A methionine, flanked by valine and leucine side chains and ringed by polar residues, sits on the β-sheet face that forms the binding site of this DUF1573 domain-containing protein from a Saprospiraceae bacterium.

Target sequence: MPRATVRFDSAFYDFGTVREGAMVKHTFHFQNTGDQPYVIQDVKTSCGCTVPIWPKDTIPPGASGEINVEFNTNGKMGLQLKVIRVIGNSDPPQAMLQMSGEVRPGRKRKNKGH

Starting binder, an 80-residue minibinder: SNAEERVLKLMSKSPEIAKALEELKKNPKEMKRKLRALIEKFFKFVENNPEVTEKEIEEFAEFIVELRKELKEKEKKQKQ

This is the structural model for those sequences.
Amino acid sequence: MPRATVRFDSAFYDFGTVREGAMVKHTFHFQNTGDQPYVIQDVKTSCGCTVPIWPKDTIPPGASGEINVEFNTNGKMGLQLKVIRVIGNSDPPQAMLQMSGEVRPGRKRKNKGH
Amino acid sequence: SNAEERVLKLMSKSPEIAKALEELKKNPKEMKRKLRALIEKFFKFVENNPEVTEKEIEEFAEFIVELRKELKEKEKKQKQ
Repeated sequence: MPRATVRFDSAFYDFGTVREGAMVKHTFHFQNTGDQPYVIQDVKTSCGCTVPIWPKDTIPPGASGEINVEFNTNGKMGLQLKVIRVIGNSDPPQAMLQMSGEVRPGRKRKNKGH
Repeated sequence: SNAEERVLKLMSKSPEIAKALEELKKNPKEMKRKLRALIEKFFKFVENNPEVTEKEIEEFAEFIVELRKELKEKEKKQKQ
């Protein structure tokens, strides 16, 4: 079966440093650079704290698309590496994307001694 | 741990990845650049090897986080 060819503008996003509680959002841009229609069959993430949104319809040859990803930093601390695997009818059949950065402790809200 | 053993075994299937890991452990100078290169080599391997599971990829990500912590602690002690 003929396979699509897909190119991501960048497969890597460095979100720098955020405080715990922040919602990290990023859009990965891609283009179908081949002559076959491209279909994303699934997007898998390394944890439930990372939620992807992707186009469900076919991406025609030459057309572009977006994968939106949100990473909820609640309960996370220190260095983070979140992997997103885009599975489709391409060759290779999956693209690997990542988000990385550091999550610092949230702001103090109250003294424990009250 | 068993998870670390599984990751190391998986990474050893690619001589390029195994070599990059050894060079990083041996000389952690430019650690951020070397870690990024290691991750990219692993991702390229996974893209061409669909039998690699989501669990194995998650274990790799955790291994990288722990490796970075270990190398930073080693660098800190050498400066003392």

The binder lays its third and fourth helices across that methionine, Met96, and the target's nearby Val83 and Leu81. Every structure here is predicted, and every effect on binding is computed from the modelled interface rather than measured. Each candidate makes one swap in the current lead, the best design so far.

In helix 3, the binder's Ile39 only grazes the target's Leu81 and Gln98, so what does I39P do? The modelled interface deteriorates sharply, and the starting design remains the lead. Pro39 makes no lasting contact, the binder's Arg36 leaves target Phe12, and its Glu47 loses both its packing against target Ala95 and a hydrogen bond to the Met96 backbone. Proline lacks the amide hydrogen a helix needs, so it probably distorts the segment carrying these residues.

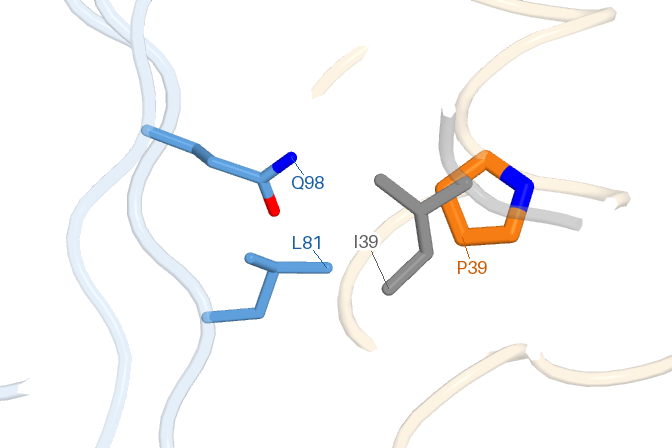
I39P near Leu81 and Gln98, with the old side chain in gray, the new one in orange and target residues in blue. Here and below, any dashes link polar atoms that lie close in one sampled model; the text goes by what most predictions agree on, which may be fewer bonds.

Glu54, in binder helix 4, rests against the target's Lys44 and forms a salt bridge with its Arg85. How does E54Q fare? Computed binding goes up, and this candidate becomes the current lead. Gln54 stays against Lys44 and hydrogen bonds to Arg85 and the backbone of target Thr45. Binder Glu58 gains contact with target Ser46, while binder Glu47 leaves target Ala95 and the binder's Val52 backbone loses its hydrogen bond to Arg85. An amide can both donate and accept hydrogen bonds, which may suit this spot better than a charge.

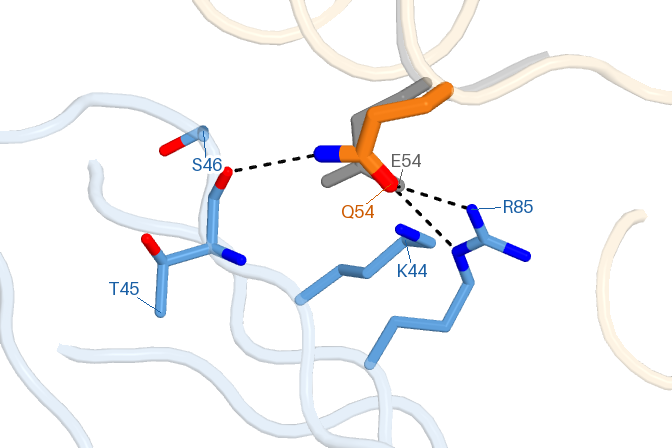
E54Q among the target's Lys44, Thr45, Ser46 and Arg85.

In the current lead, Ile39 sits against target Leu81. What follows from I39V? The swap is predicted to be tolerated, with no real gain, so isoleucine stays. Val39 touches target Gln98 instead, suggesting that a similar branched, nonpolar side chain can serve here about equally well.

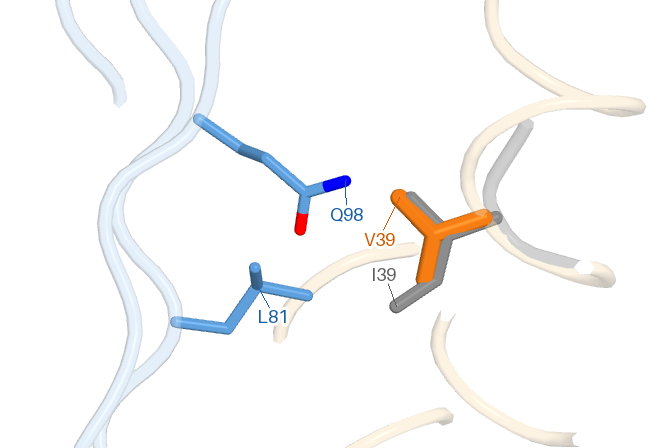
I39V beside the target's Leu81 and Gln98.

The binder's Phe43, in helix 3, covers the target's Val83, Met96, Leu97 and Gln98. What is the effect of F43L? The modelled interface improves, and the swap is carried forward with E54Q. Leu43 keeps all those partners except Leu97, while binder Glu47 trades target Pro92 for Ala95. A smaller hydrophobic side chain may let the helix settle more comfortably on the sheet.

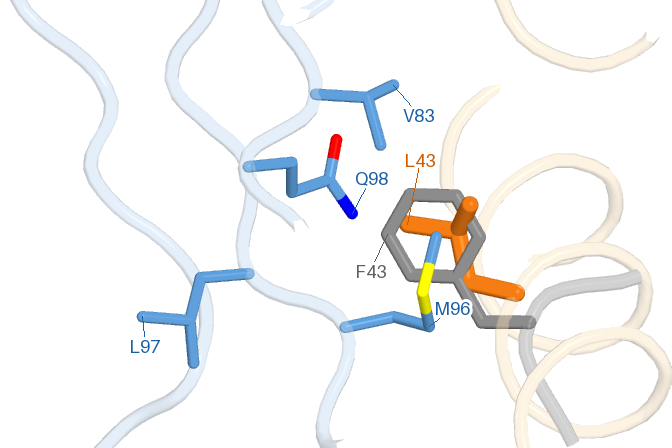
F43L with the target's Val83, Met96, Leu97 and Gln98.

One turn along, binder Glu47 lies against target Ala95 and Met96 and hydrogen bonds to the Met96 backbone. What happens with E47R? Computed binding goes down steeply, and the swap is dropped. Arg47 hydrogen bonds to target Gln98, and the whole binder shifts. Its Leu43 backbone also bonds to Gln98, and its Ile57 and Phe60 meet target Leu81 as its Ile39 lets go. Binder Arg36 leaves target Phe12, and a salt bridge from binder Lys32 to target Asp14 breaks. Glutamate probably anchors the helix by accepting a hydrogen bond from the target backbone, which an arginine side chain cannot do.

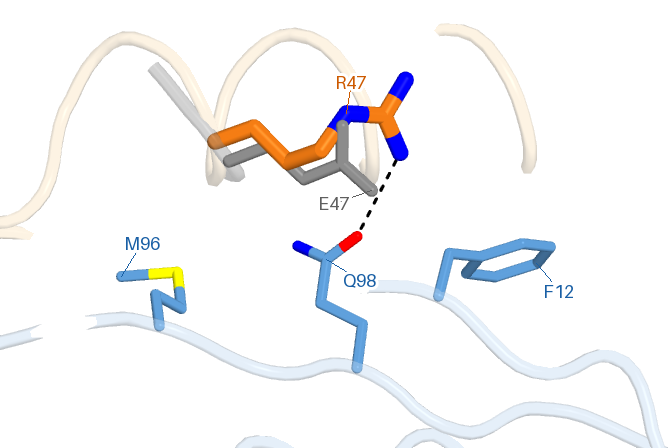
E47R, with the old binder laid onto the new pose, near the target's Phe12, Met96 and Gln98.

With binder Ile39 still resting on target Leu81, how does I39Y turn out? This candidate is expected to be a much weaker binder and is set aside. Tyr39 reaches the target's Leu81, Val83 and Gln98, but the Lys32 salt bridge to target Asp14 is lost. Binder Glu47 also slips from target Ala95 to Pro92 and gives up its bond to the Met96 backbone. The bulky ring seems to gain local contact at the cost of displacing the helix.

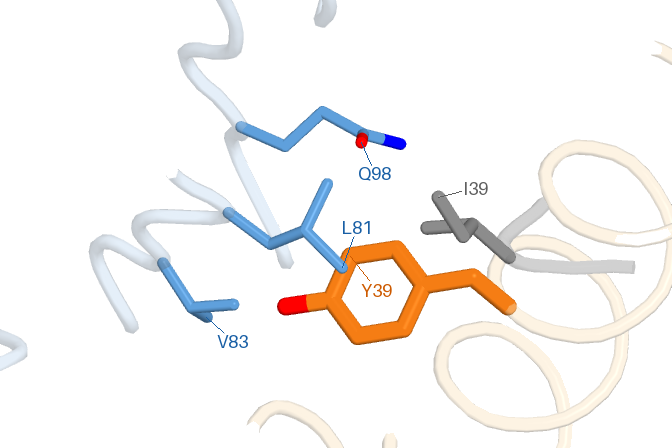
I39Y alongside the target's Leu81, Val83 and Gln98.

Asn48, late in binder helix 3, just brushes Pro92 in a target loop. What does N48I bring? Computed binding is essentially unchanged, and the lead keeps asparagine. Ile48 does settle against Pro92, but contact at this rim of the site apparently adds little.

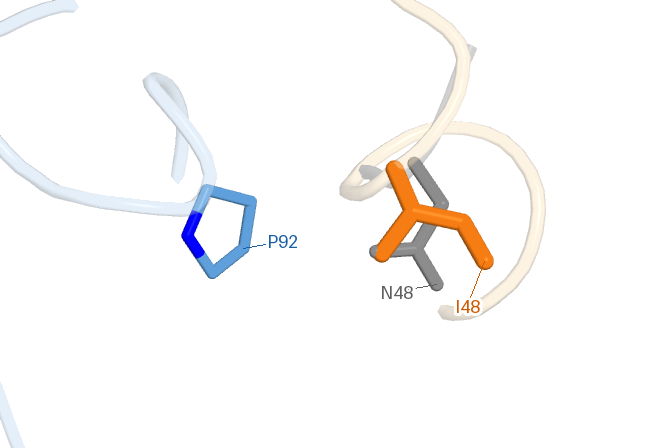
N48I next to the target's Pro92.

Arg36, in binder helix 3, leans on target Phe12. How does R36Q compare? The swap is predicted to be advantageous and joins E54Q and F43L in the current lead. Gln36 lies against the same ring, so the contacts do not explain the gain.

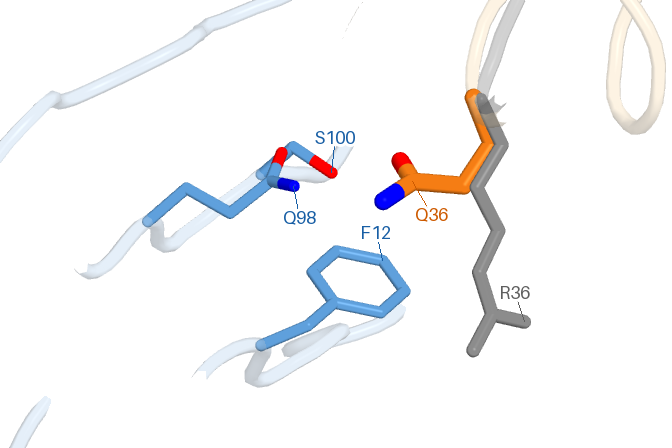
R36Q near the target's Phe12, Gln98 and Ser100.

In helix 4, binder Glu58 touches Ser46 in a target loop. What comes of E58A? The modelled interface deteriorates, so glutamate is retained. Ala58 still touches Ser46 and binder Val65 picks up target Gln80, but a salt bridge between binder Arg68 and target Glu102 disappears. That distant loss may reflect a small movement of the helix and could account for the decline.

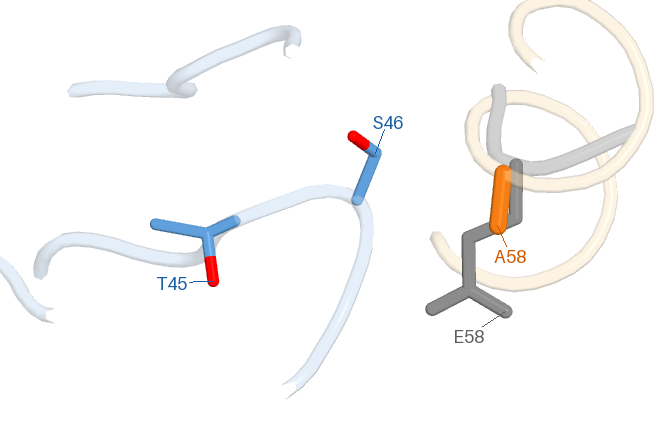
E58A beside the target's Thr45 and Ser46.

Binder Glu47 still contacts target Ala95 and Met96 and bonds to the latter's backbone. Where does E47N lead? The candidate is expected to be a weaker binder and is not kept. Asn47 touches only target Pro92, and binder Ile57 comes away from Met96. Asparagine can accept a hydrogen bond but is probably too short to reach this one, which was also missing with arginine.

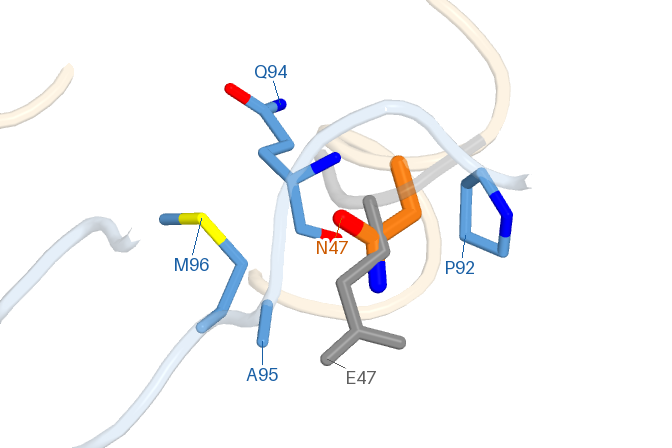
E47N among the target's Pro92, Gln94, Ala95 and Met96.

Val46, in binder helix 3, presses on target Met96 while its backbone hydrogen bonds to target Gln94. What does V46K do? It is predicted to be severely damaging, and valine stays. The binder can no longer be placed reliably on the target, so there are no new contacts to interpret. A long, charged side chain is presumably a poor match for the nonpolar surface around Met96.

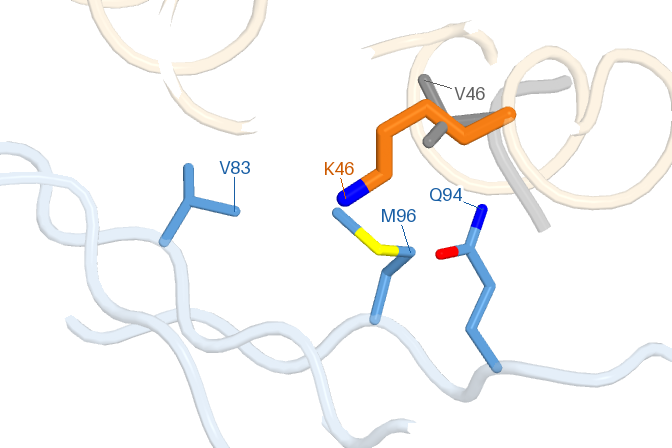
V46K, with the variant laid onto the earlier design's pose, near the target's Val83, Gln94 and Met96.

The binder's Gln54 touches target Lys44 and hydrogen bonds to target Arg85 and the Thr45 backbone. How does Q54Y fare? Computed binding goes down by a wide margin, and the lead is unchanged. Tyr54 lies against the target's Thr45 and Ser46 and bonds to the backbones of Ser46 and Val83, but no longer engages Lys44 or Arg85. Glutamine may do best of the residues tried here because it links Arg85 and the target backbone at once.

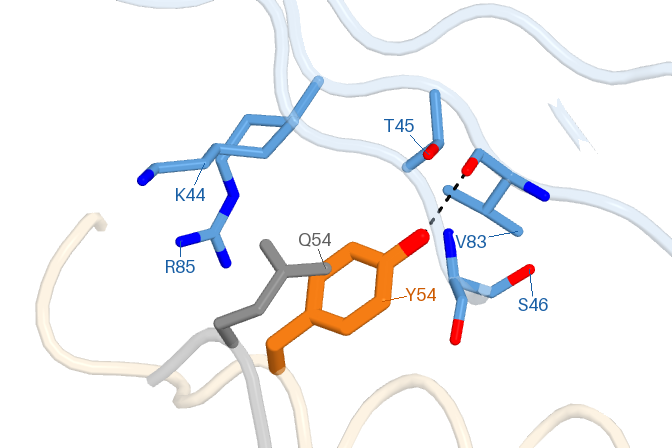
Q54Y with the target's Lys44, Thr45, Ser46, Val83 and Arg85.

Ile64, in binder helix 4, meets target Leu81. What is the result of I64Y? The modelled interface deteriorates greatly, and the swap is discarded. Tyr64 still meets Leu81, but the salt bridges from binder Lys32 to target Asp14 and from binder Arg68 to target Glu102 are gone, while binder Ile39 gains target Gln98. The larger ring may wedge this end of the binder away from the sheet.

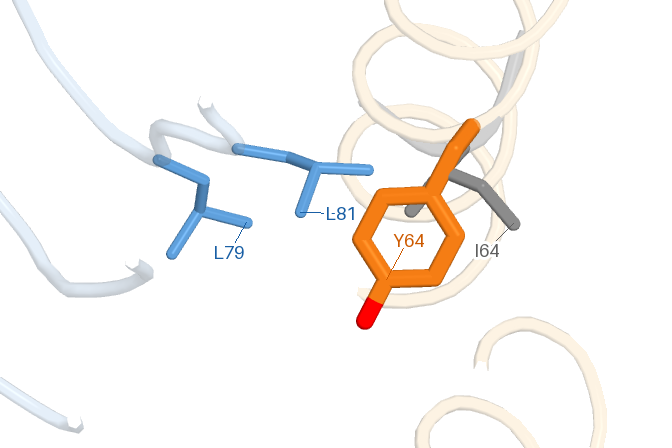
I64Y near the target's Leu79 and Leu81.

Further along helix 4, binder Arg68 lies on target Leu79 and pairs with target Glu102. What happens with R68L? The candidate is expected to be a weaker binder, so arginine remains. Leu68 preserves the contact with Leu79 but cannot form the salt bridge, which suggests that the charge pairing contributes.

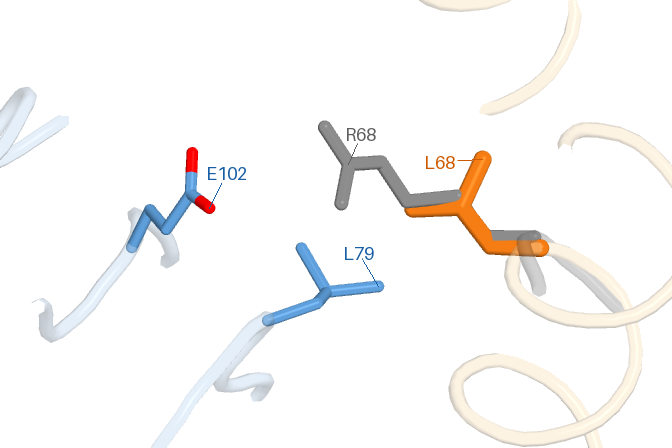
R68L beside the target's Leu79 and Glu102.

Thr53, in the binder loop between helices 3 and 4, has no consistent contact with the target. What does T53S change? The modelled interface holds about level, and the lead keeps threonine. Ser53 finds no partner either, as seems reasonable for a conservative swap off the contact surface.

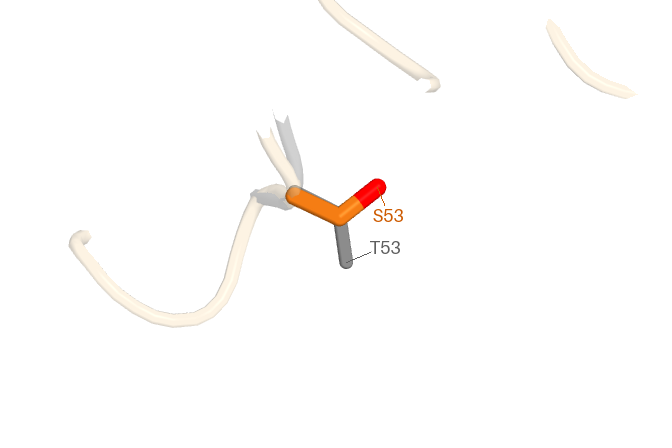
T53S, with no target residue close enough to be drawn.

The binder's Leu43 nestles against the target's Val83, Met96 and Gln98. How does L43E turn out? Computed binding goes down drastically, and leucine is retained. The prediction yields no trustworthy arrangement of the complex. Phenylalanine and leucine can both cover this largely hydrophobic patch, whereas glutamate would probably have to shed its water with no positive charge to compensate.

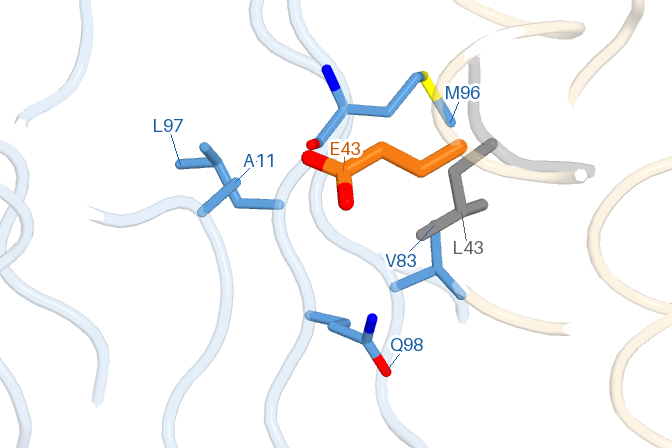
L43E, with the variant laid onto the earlier design's pose, near the target's Val83, Met96, Leu97 and Gln98.

Glu30, in the binder loop before helix 3, makes no persistent contact with the target. What is the effect of E30D? The swap is predicted to be tolerated but offers no advantage and is not adopted. Asp30 likewise has no stable partner, so shortening the side chain while keeping its charge probably matters little.

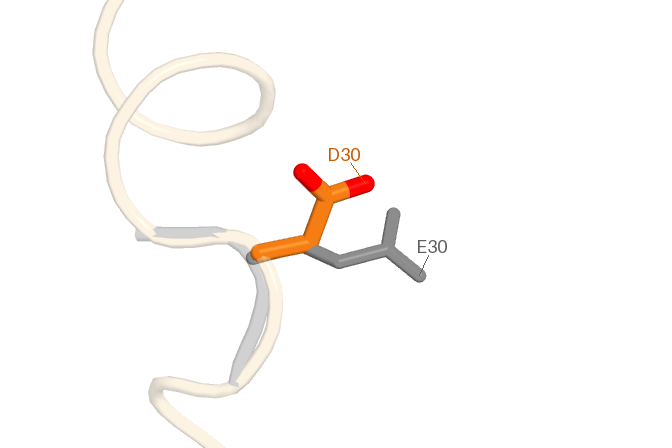
E30D, with no target residue near enough to show.

The best design overall carries R36Q, F43L and E54Q. It is expected to be a much stronger binder than the starting design, and its interface is predicted with confidence.

Final binder: SNAEERVLKLMSKSPEIAKALEELKKNPKEMKRKLQALIEKFLKFVENNPEVTQKEIEEFAEFIVELRKELKEKEKKQKQ

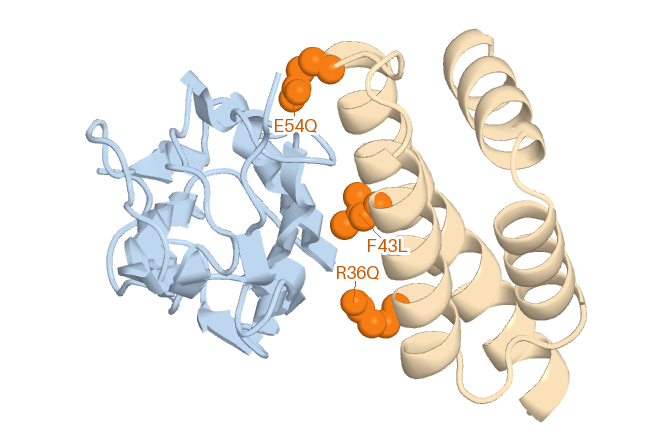
The whole final complex, with the target in pale blue, the binder in pale orange and the side chains changed by R36Q, F43L and E54Q as orange spheres.

Against this target, the predictions favor modestly sized nonpolar side chains over the middle of the sheet. Binder Leu43, Val46 and Ile57 cover the patch formed by target Val83 and Met96. Binder Ile39, Ala61 and Ile64 surround target Leu81, with valine also tolerated at 39, and binder Val65 rests on target Leu79.

Around that core, they favor polar residues with suitable reach. In the binder, these are glutamate at 47 for the target's Met96 backbone, glutamine at 54 for its Arg85 and Thr45 backbone, glutamine at 36 against its Phe12, and glutamate at 58 beside its Ser46. Binder Lys32 and Arg68 add salt bridges to target Asp14 and Glu102, respectively.

The predictions disfavor charge in the core at binder positions 43 and 46, proline at 39, and tyrosine at 39, 54 or 64, as well as swaps that give up the backbone bond at 47 or the salt bridge at 68. The swaps tried at 30, 48 and 53 make little computed difference, and new contacts alone are no promise of a better modelled interface.